Changing a minibinder against a sugar kinase

The binder covered a surface of helices, strands and loops on a sugar kinase from Bacilli, possibly a single domain of the enzyme. The structures and binding effects described here were computed, and none was measured.

Target sequence: MGKVVTLGEIMLRLSTEQGTRIDSSKRFAAHYGGGEANVAISLANYGHEAIFATKVPDNALGKAVKKHLQCYGVDTKQVLSGGPRLGTYYMETGSGERAASVIYDRAGSSFAEMDHLEWSLEELFQGIDIFHVSGITPALSKKWQKMTKQVIEAAKRAGCLISFDINYRGKLWTQQEASEVIHQLLPLVDICSAGKMDALYLLGIEKAPEAEEQPLIYYYIICQIKRDKTFHLRNSKKLLMVFGN

Starting binder: MSEAEEKELMKDLAIVLAQRFAEEAEENGEPVNLNVMLMDDDGNVYTPSFTSDDLEEKIEAFFEEV

A model of the two together, with the target as the first chain:
Amino acid sequence: MGKVVTLGEIMLRLSTEQGTRIDSSKRFAAHYGGGEANVAISLANYGHEAIFATKVPDNALGKAVKKHLQCYGVDTKQVLSGGPRLGTYYMETGSGERAASVIYDRAGSSFAEMDHLEWSLEELFQGIDIFHVSGITPALSKKWQKMTKQVIEAAKRAGCLISFDINYRGKLWTQQEASEVIHQLLPLVDICSAGKMDALYLLGIEKAPEAEEQPLIYYYIICQIKRDKTFHLRNSKKLLMVFGN
Amino acid sequence: MSEAEEKELMKDLAIVLAQRFAEEAEENGEPVNLNVMLMDDDGNVYTPSFTSDDLEEKIEAFFEEV
Repeated sequence: MGKVVTLGEIMLRLSTEQGTRIDSSKRFAAHYGGGEANVAISLANYGHEAIFATKVPDNALGKAVKKHLQCYGVDTKQVLSGGPRLGTYYMETGSGERAASVIYDRAGSSFAEMDHLEWSLEELFQGIDIFHVSGITPALSKKWQKMTKQVIEAAKRAGCLISFDINYRGKLWTQQEASEVIHQLLPLVDICSAGKMDALYLLGIEKAPEAEEQPLIYYYIICQIKRDKTFHLRNSKKLLMVFGN
Repeated sequence: MSEAEEKELMKDLAIVLAQRFAEEAEENGEPVNLNVMLMDDDGNVYTPSFTSDDLEEKIEAFFEEV
């Protein structure tokens, strides 16, 4: 049994009834989700101690987030309460030839508006084996770019392995911004997950020669980028587990 | 934690992360292929390739070998 902290934003998803557009829907199905929250939920399902760190408003939606996480066995002691709102997004479900679409209403959320770290990092990482975070968090603000590095550094000092999911979102930042920030974080990362296009464009990793005959979609998990950049994988063969397509 | 416990946690994290990629591939109507990268102490990258609808089983088999 391992002990894992994940950190990120969790949002309210409002989905239309199947085949219905937002302008004609009278009902929405409510769900809660976020990349790092979903990782915590899945690890709890495998029998690990999973702690999810986030910030939600001090209202009924914040309580609903905590209840959602607790129903899946995720520890909520690091869910902060405060700030102005829960981030939300609307999903128009697909219908026949029309694909699903998403409308975001996430600006100014309690998590995104955080301008200094409000956790006791010593308490957050006490006895923790892995800290998991994604590229979505530093994409939220310049403050979060700095804070993400600070949290990763604190986790490293506490003895955590660092798991980083690149998870590039062009709606949040440019590839140049992402590349600059992610390259500053990679020396601290022990486990990196990346899609094929993220690996190619943000990490500069070309396909392995023997993998060229794979089906069309690849996802790569990479812990070290290039020898000529002179950063080395920590605990290389013990910790170098690469996953994805 | 022991080496065996660390290996089990890493395996389970690998499965969870691979499931995120699998969900994206399914949304796109594409099969998911698992690529596993190993890096040696010199930084050489090795990518043994799998093709499978059975990502969890393939990841488990890989971790049994390493």

The binder's first helix lay across the target's Val4, Val39, Leu43, Tyr46 and Ile130, and its first strand ran beside the target's C-terminal segment. Each mutant was made from the best design so far and compared with it, and its changes were dropped unless stated otherwise. Changed residues belong to the binder, and the residues they touch to the target.

The first mutant changed aspartate 40 to lysine and phenylalanine 63 to serine, neither in steady contact with the target. The predicted effect on binding was detrimental. The new residues made no steady contact either, and the pose shifted. Removing a large ring may have loosened the binder's own fold.

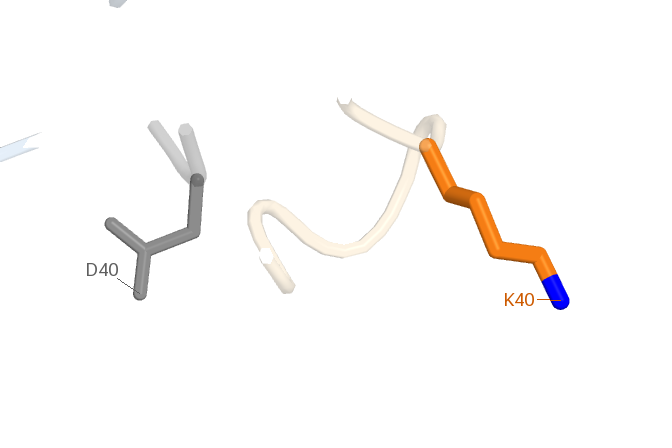
Aspartate 40 to lysine, with the old binder laid onto the new pose and no target residue near enough to draw; close-ups show old side chains gray, new ones orange and target residues blue. Dashes in these pictures mark polar contacts in a single prediction; the text goes by what most predictions agree on, which may be fewer bonds.

Next came methionine 10 to phenylalanine and arginine 20 to tyrosine. Met10 had rested on Ile191, and Arg20 had formed a salt bridge with Asp165. The pair appeared to leave modelled binding about the same. Phe10 reached further, to Ile221, Cys223, Phe231 and Leu233, while Tyr20 hydrogen-bonded to Ser42 and the Asn38 backbone. These gains may have offset the lost bridge.

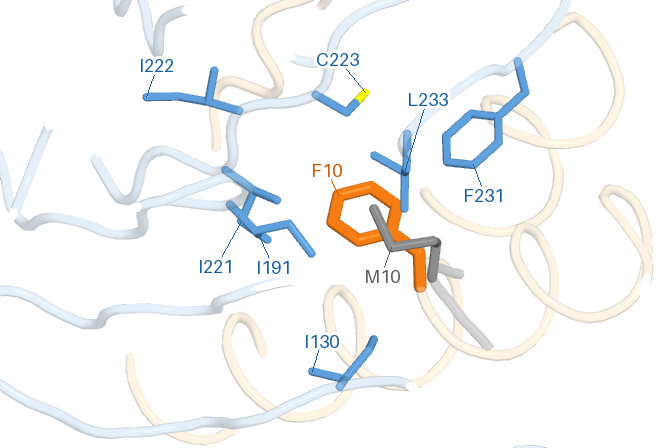
Methionine 10 to phenylalanine, near the target's Ile191, Ile221 and Phe231.

Aspartate 12 to histidine was examined with phenylalanine 21 to glutamine. Asp12 had touched Tyr46 and hydrogen-bonded to His48, and Phe21 had covered Ser193, Ala194, Gly195, Tyr219 and Ile221. Predicted binding was enhanced, and both changes were kept. His12 preserved the old contacts, while Gln21 hydrogen-bonded to Ser193 and lay against Tyr220. An amide plausibly suited the serine hydroxyl better than a ring, though either change could have been responsible.

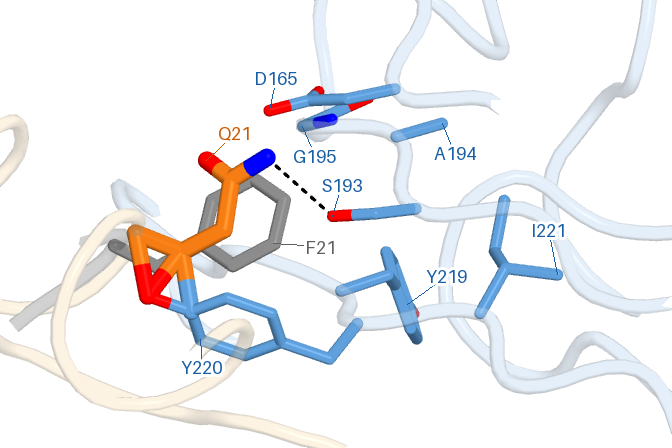
Phenylalanine 21 to glutamine, near the target's Ser193, Ala194 and Tyr220.

Histidine 12 to valine, at the contact with Tyr46 and His48, was paired with aspartate 41 to tyrosine, where the side chain had grazed Lys226. The computed effect was unfavorable. Tyr41 gained a backbone hydrogen bond with Ile225, but Val12 could not hydrogen-bond to His48, and the binder's Arg20 lost Asp165 as the pose moved. The polar losses probably outweighed the gain.

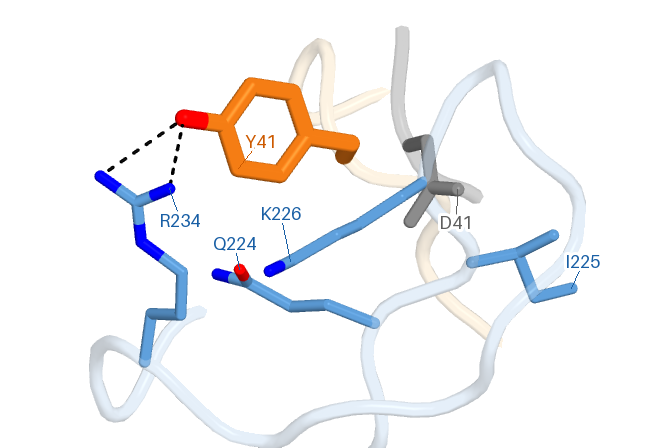
Aspartate 41 to tyrosine, near the target's Ile225 and Lys226, with the old binder laid onto the new pose.

Another mutant combined glutamate 8 to leucine with alanine 25 to serine. Glu8 had brushed His48, and Ala25 had no lasting partner. These changes appeared to impair predicted binding. Leu8 met Met1 and Ser25 met Tyr219, while the binder's Glu56 stopped leaning on Tyr46. Serine's weaker preference for helices may have contributed.

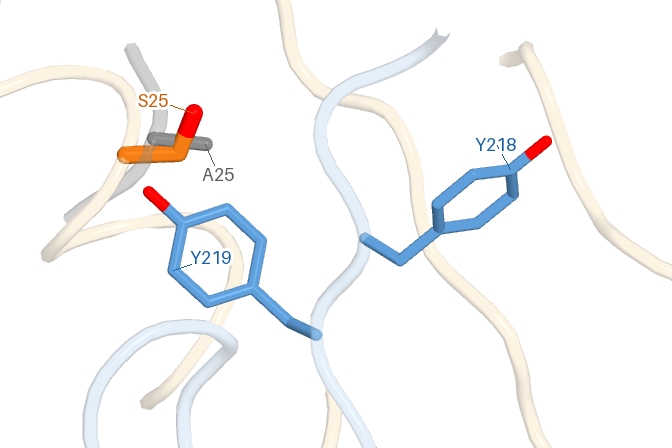
Alanine 25 to serine, near the target's Tyr218 and Tyr219.

Asparagine 35 to phenylalanine was tried with valine 45 to isoleucine. Asn35 had touched Tyr219 and paired with the Tyr220 backbone, while Val45 had just reached Leu240. Modelled binding was essentially unaffected. Phe35 lay against Ala208 and Tyr218, perhaps compensating for the lost backbone bond, and Ile45 made no steady contact.

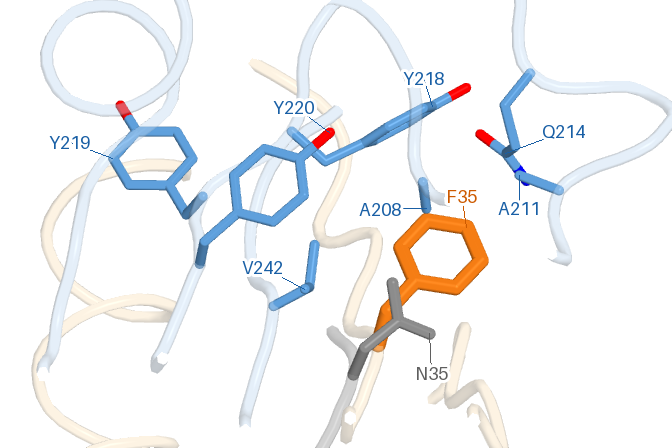
Asparagine 35 to phenylalanine, near the target's Ala208, Tyr218 and Tyr220.

In a binder loop, glutamate 30 to arginine and asparagine 33 to phenylalanine replaced residues resting on Tyr218 and Ile217, respectively. The predicted effect was detrimental. Arg30 touched Pro215, and Phe33 met Leu216 and Tyr218, with backbone bonds to Ile217 and Tyr219. However, the binder's Leu17 and Gln21 both lost Ser193, suggesting that the loop gained at the helix's expense.

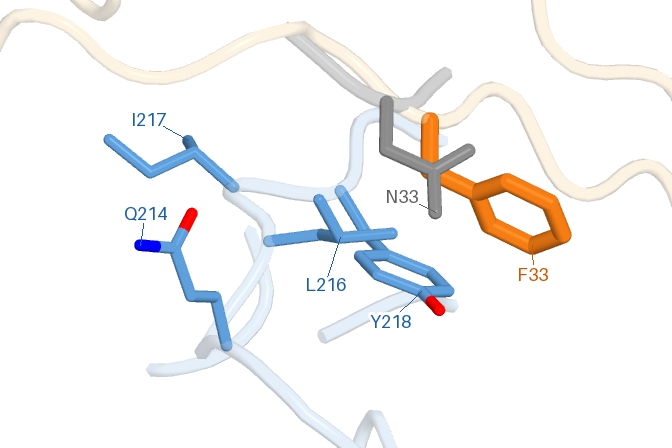
Asparagine 33 to phenylalanine, near the target's Leu216, Ile217 and Tyr218.

Alanine 22 to phenylalanine, at a position without steady contact, accompanied asparagine 35 to leucine, beside Tyr219 and Tyr220. The pair appeared to impair computed binding severely. Leu35 touched Tyr218 and Tyr220 and paired with the Tyr219 backbone, which hardly explained such a loss. Phe22 found no partner and may have crowded the binder's own core.

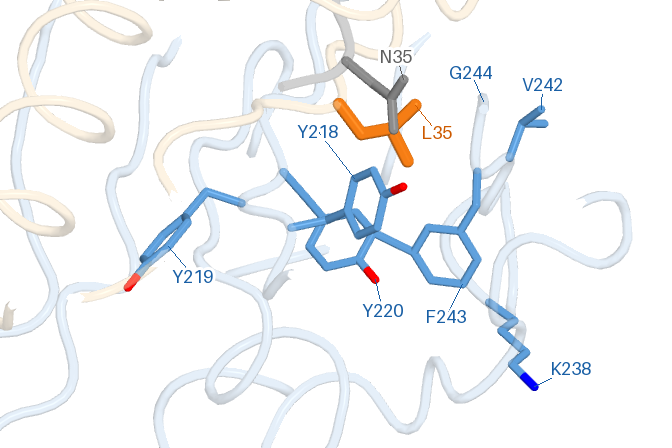
Asparagine 35 to leucine, near the target's Tyr218, Tyr219 and Tyr220.

Leucine 9 to glutamate was examined with asparagine 28 to histidine. Leu9 had nestled against Val4, His48 and Ile130, whereas Asn28 had no steady contact. Predicted binding was greatly diminished. His28 stayed clear of the target, but Glu9 put a negative charge into a largely nonpolar patch, close to Asp129. Burying that charge beside another acid was the likely cost.

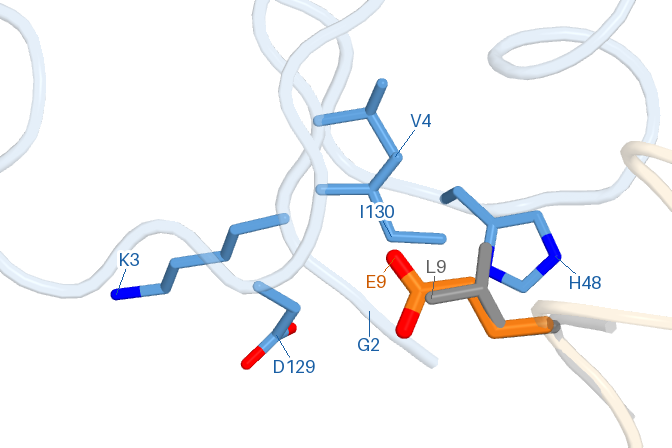
Leucine 9 to glutamate, near the target's Val4, Asp129 and Ile130.

The next changes were glutamate 24 to arginine and asparagine 35 to lysine. Glu24 had formed a salt bridge with Arg169, and Asn35 had adjoined Tyr219 and Tyr220. The modelled effect was favorable, and both were carried forward. Arg24 touched Asn167 and took over Asp165 from the binder's Arg20, despite the like charge of nearby Arg169. Lys35 lay on Tyr218 and paired with the Phe243 backbone. In the shifted pose, the binder's Met10 and Ala14 reached Leu240 and its Leu17 reached Val242, so better nonpolar packing may have helped.

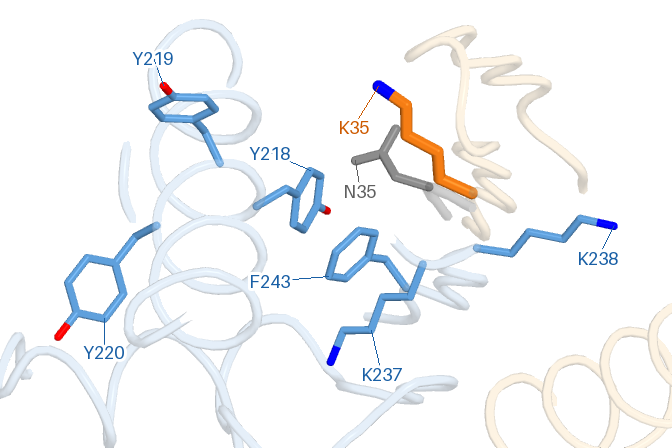
Asparagine 35 to lysine, near the target's Tyr218 and Phe243.

Valine 32 to threonine, at a position with no lasting partner, came with lysine 35 to valine, at the contact with Tyr218 and Phe243. They appeared to weaken predicted binding. Thr32 remained free, while Val35 moved to Ile217 and Val242 without the backbone bond. The binder's Met10 and Ala14 left Leu240, which may account for the decline.

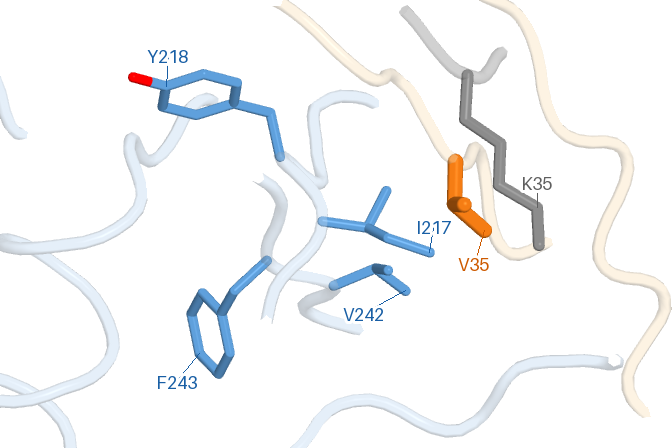
Lysine 35 to valine, near the target's Ile217, Val242 and Phe243.

Lysine 35 to glutamate, at that same contact, was tried with leucine 38 to phenylalanine, where the side chain had rested on Leu240. Computed binding was diminished. Glu35 kept Tyr218 but lost the Phe243 bond, and Phe38 met Leu239 and Met241 instead. The binder's helix also left Leu240 and Val242, suggesting that the target's strand had slipped into a less suitable alignment.

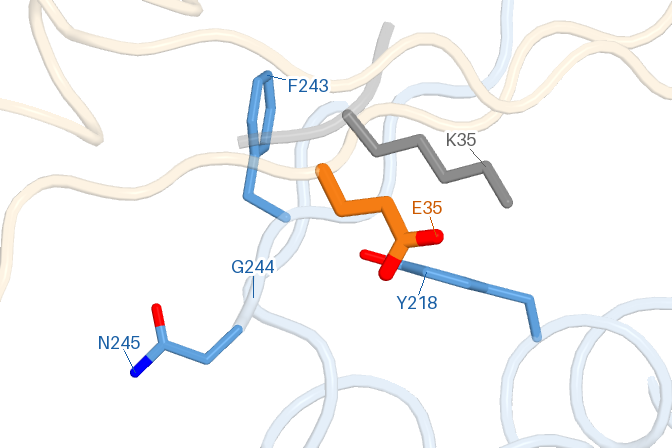
Lysine 35 to glutamate, near the target's Tyr218 and Phe243.

Arginine 24 to histidine was paired with glutamate 30 to aspartate. Arg24 had engaged Asp165 and Asn167, while Glu30 had skimmed Asn245. The predicted effect was detrimental. Asp30 behaved much like its predecessor, but His24 made no steady contact. Shorter and mostly uncharged, histidine probably could not replace the salt bridge.

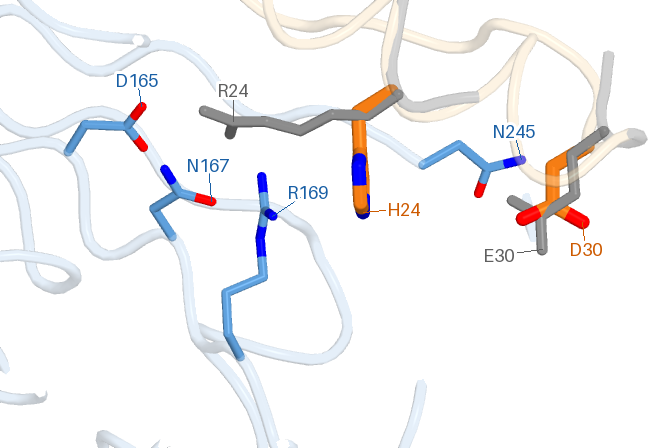
Arginine 24 to histidine and glutamate 30 to aspartate, with the target's Asp165, Asn167, Arg169 and Asn245.

Glutamine 21 to tyrosine came with aspartate 41 to glutamine. Gln21 had hydrogen-bonded to Ser193 and touched Gly244, and Asp41 had lightly brushed Ser236, Lys237 and Lys238. The changes appeared to impair modelled binding. Gln41 had no steady partner, while Tyr21 covered Ala194 and Gly195 and hydrogen-bonded to Asp165. Its bulk may have displaced the helix, which lost Ser193 and Leu240.

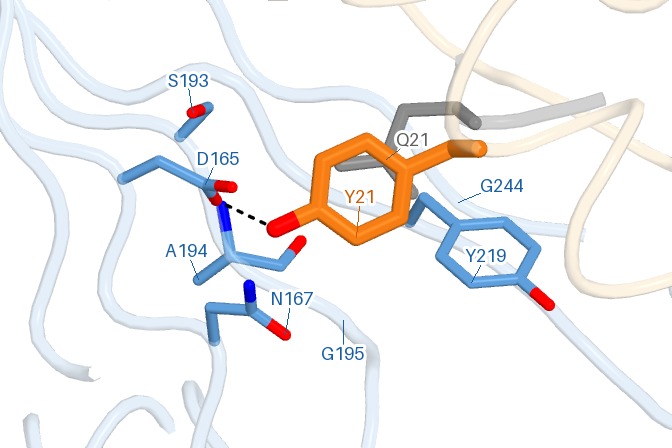
Glutamine 21 to tyrosine, near the target's Asp165, Ser193 and Ala194.

Glutamate 6 to alanine was examined with leucine 38 to tyrosine. Glu6 had grazed Leu161 and Lys238, and Leu38 had lain on Leu240. Predicted binding was enhanced, and both changes were kept. Ala6 made no steady contact, Tyr38 stayed on Leu240, and the binder's Met37 gained Lys238. These modest differences did not clearly explain the gain. Phenylalanine at 38 had fared worse, though with a different accompanying change, so the ring alone could not be credited.

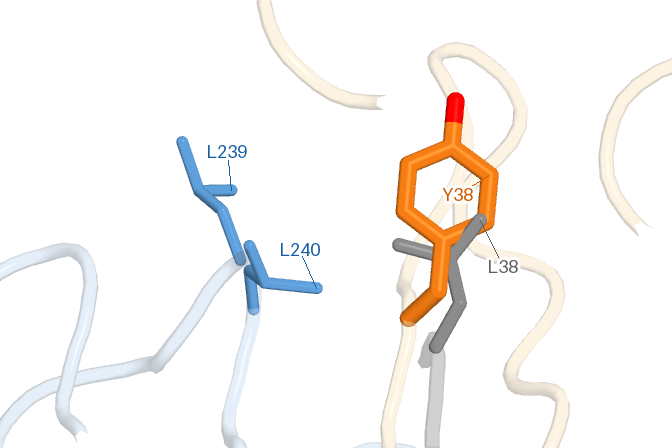
Leucine 38 to tyrosine, near the target's Leu239 and Leu240.

Glutamine 21 to threonine, at the contact with Ser193 and Gly244, was joined by alanine 25 to asparagine, where the side chain had just reached Asn245. The computed effect was unfavorable. Both new residues only skimmed the target, and the binder lost packing on Leu240 and Val242. Threonine was probably too short to hold Ser193, and both replacements tend to suit helices less well.

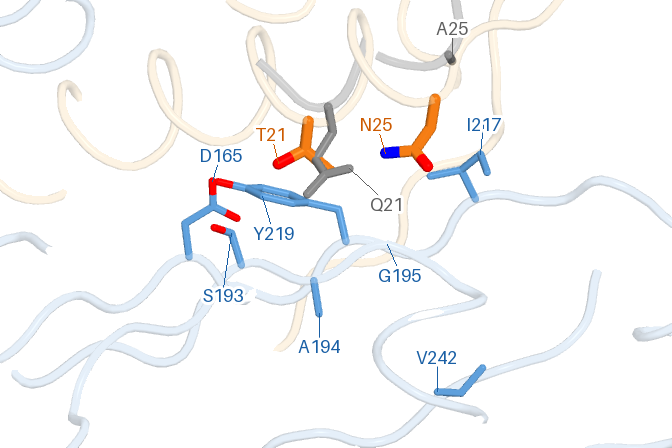
Glutamine 21 to threonine and alanine 25 to asparagine, near the target's Asp165, Ser193 and Gly195.

Serine 2 to threonine was combined with proline 31 to lysine. Ser2 had no steady contact, and the Pro31 backbone had hydrogen-bonded to Asn245. The pair appeared to have no real effect on predicted binding. Thr2 stayed free and Lys31 kept the bond, as might be expected of a main-chain contact.

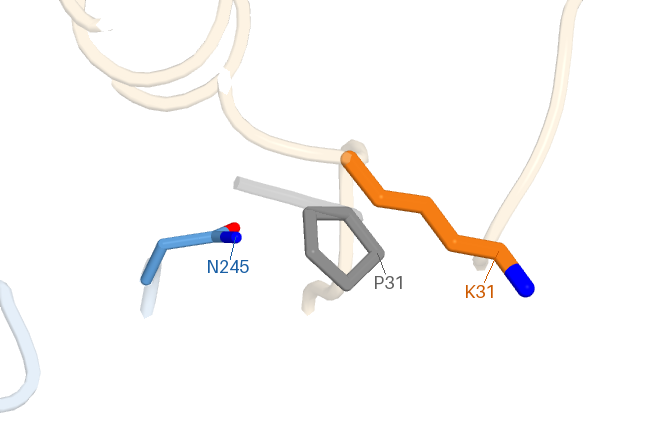
Proline 31 to lysine, beside the target's Asn245.

The best design overall carried Ala6, His12, Gln21, Arg24, Lys35 and Tyr38. It was predicted to bind far better than the starting binder, with a confidently modelled interface.

Final binder: MSEAEAKELMKHLAIVLAQRQAERAEENGEPVNLKVMYMDDDGNVYTPSFTSDDLEEKIEAFFEEV

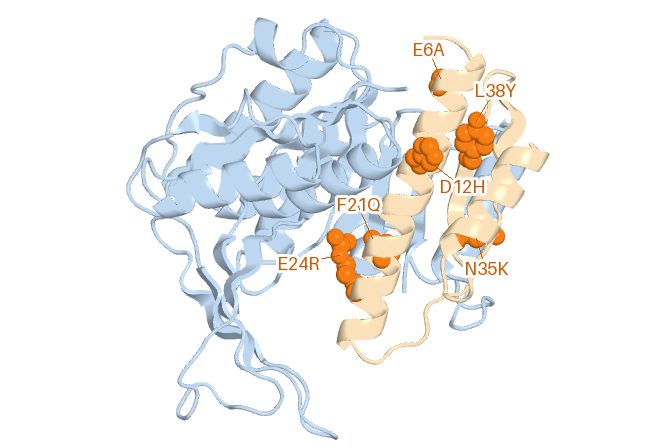
The final complex, with the target pale blue, the binder pale orange and side chains that differ from the start as orange spheres.

The predictions favored a binder helix with a nonpolar face: Leu9 and Leu13 on the target's Ile130, Val16 on Val39, Leu43 and Tyr46, and Met10, Ala14 and Leu17 on Leu240 and Val242. Along that helix they favored a hydrogen-bonding residue at 12 for the target's His48, glutamine at 21 for Ser193, and a long positive side chain at 24 for Asp165. In the binder's strand, Lys35 on Tyr218 and Tyr38 on Leu240 accompanied backbone pairing with the target's Leu239, Met241 and Phe243.

Because changes came in pairs, these preferences remained inferences. The predictions argued against an acid at binder position 9, a ring or a short side chain at 21, and a bulky residue at 22, and they seldom rewarded new contacts that came at the cost of the helix's hold on the target's Ser193 or Leu240.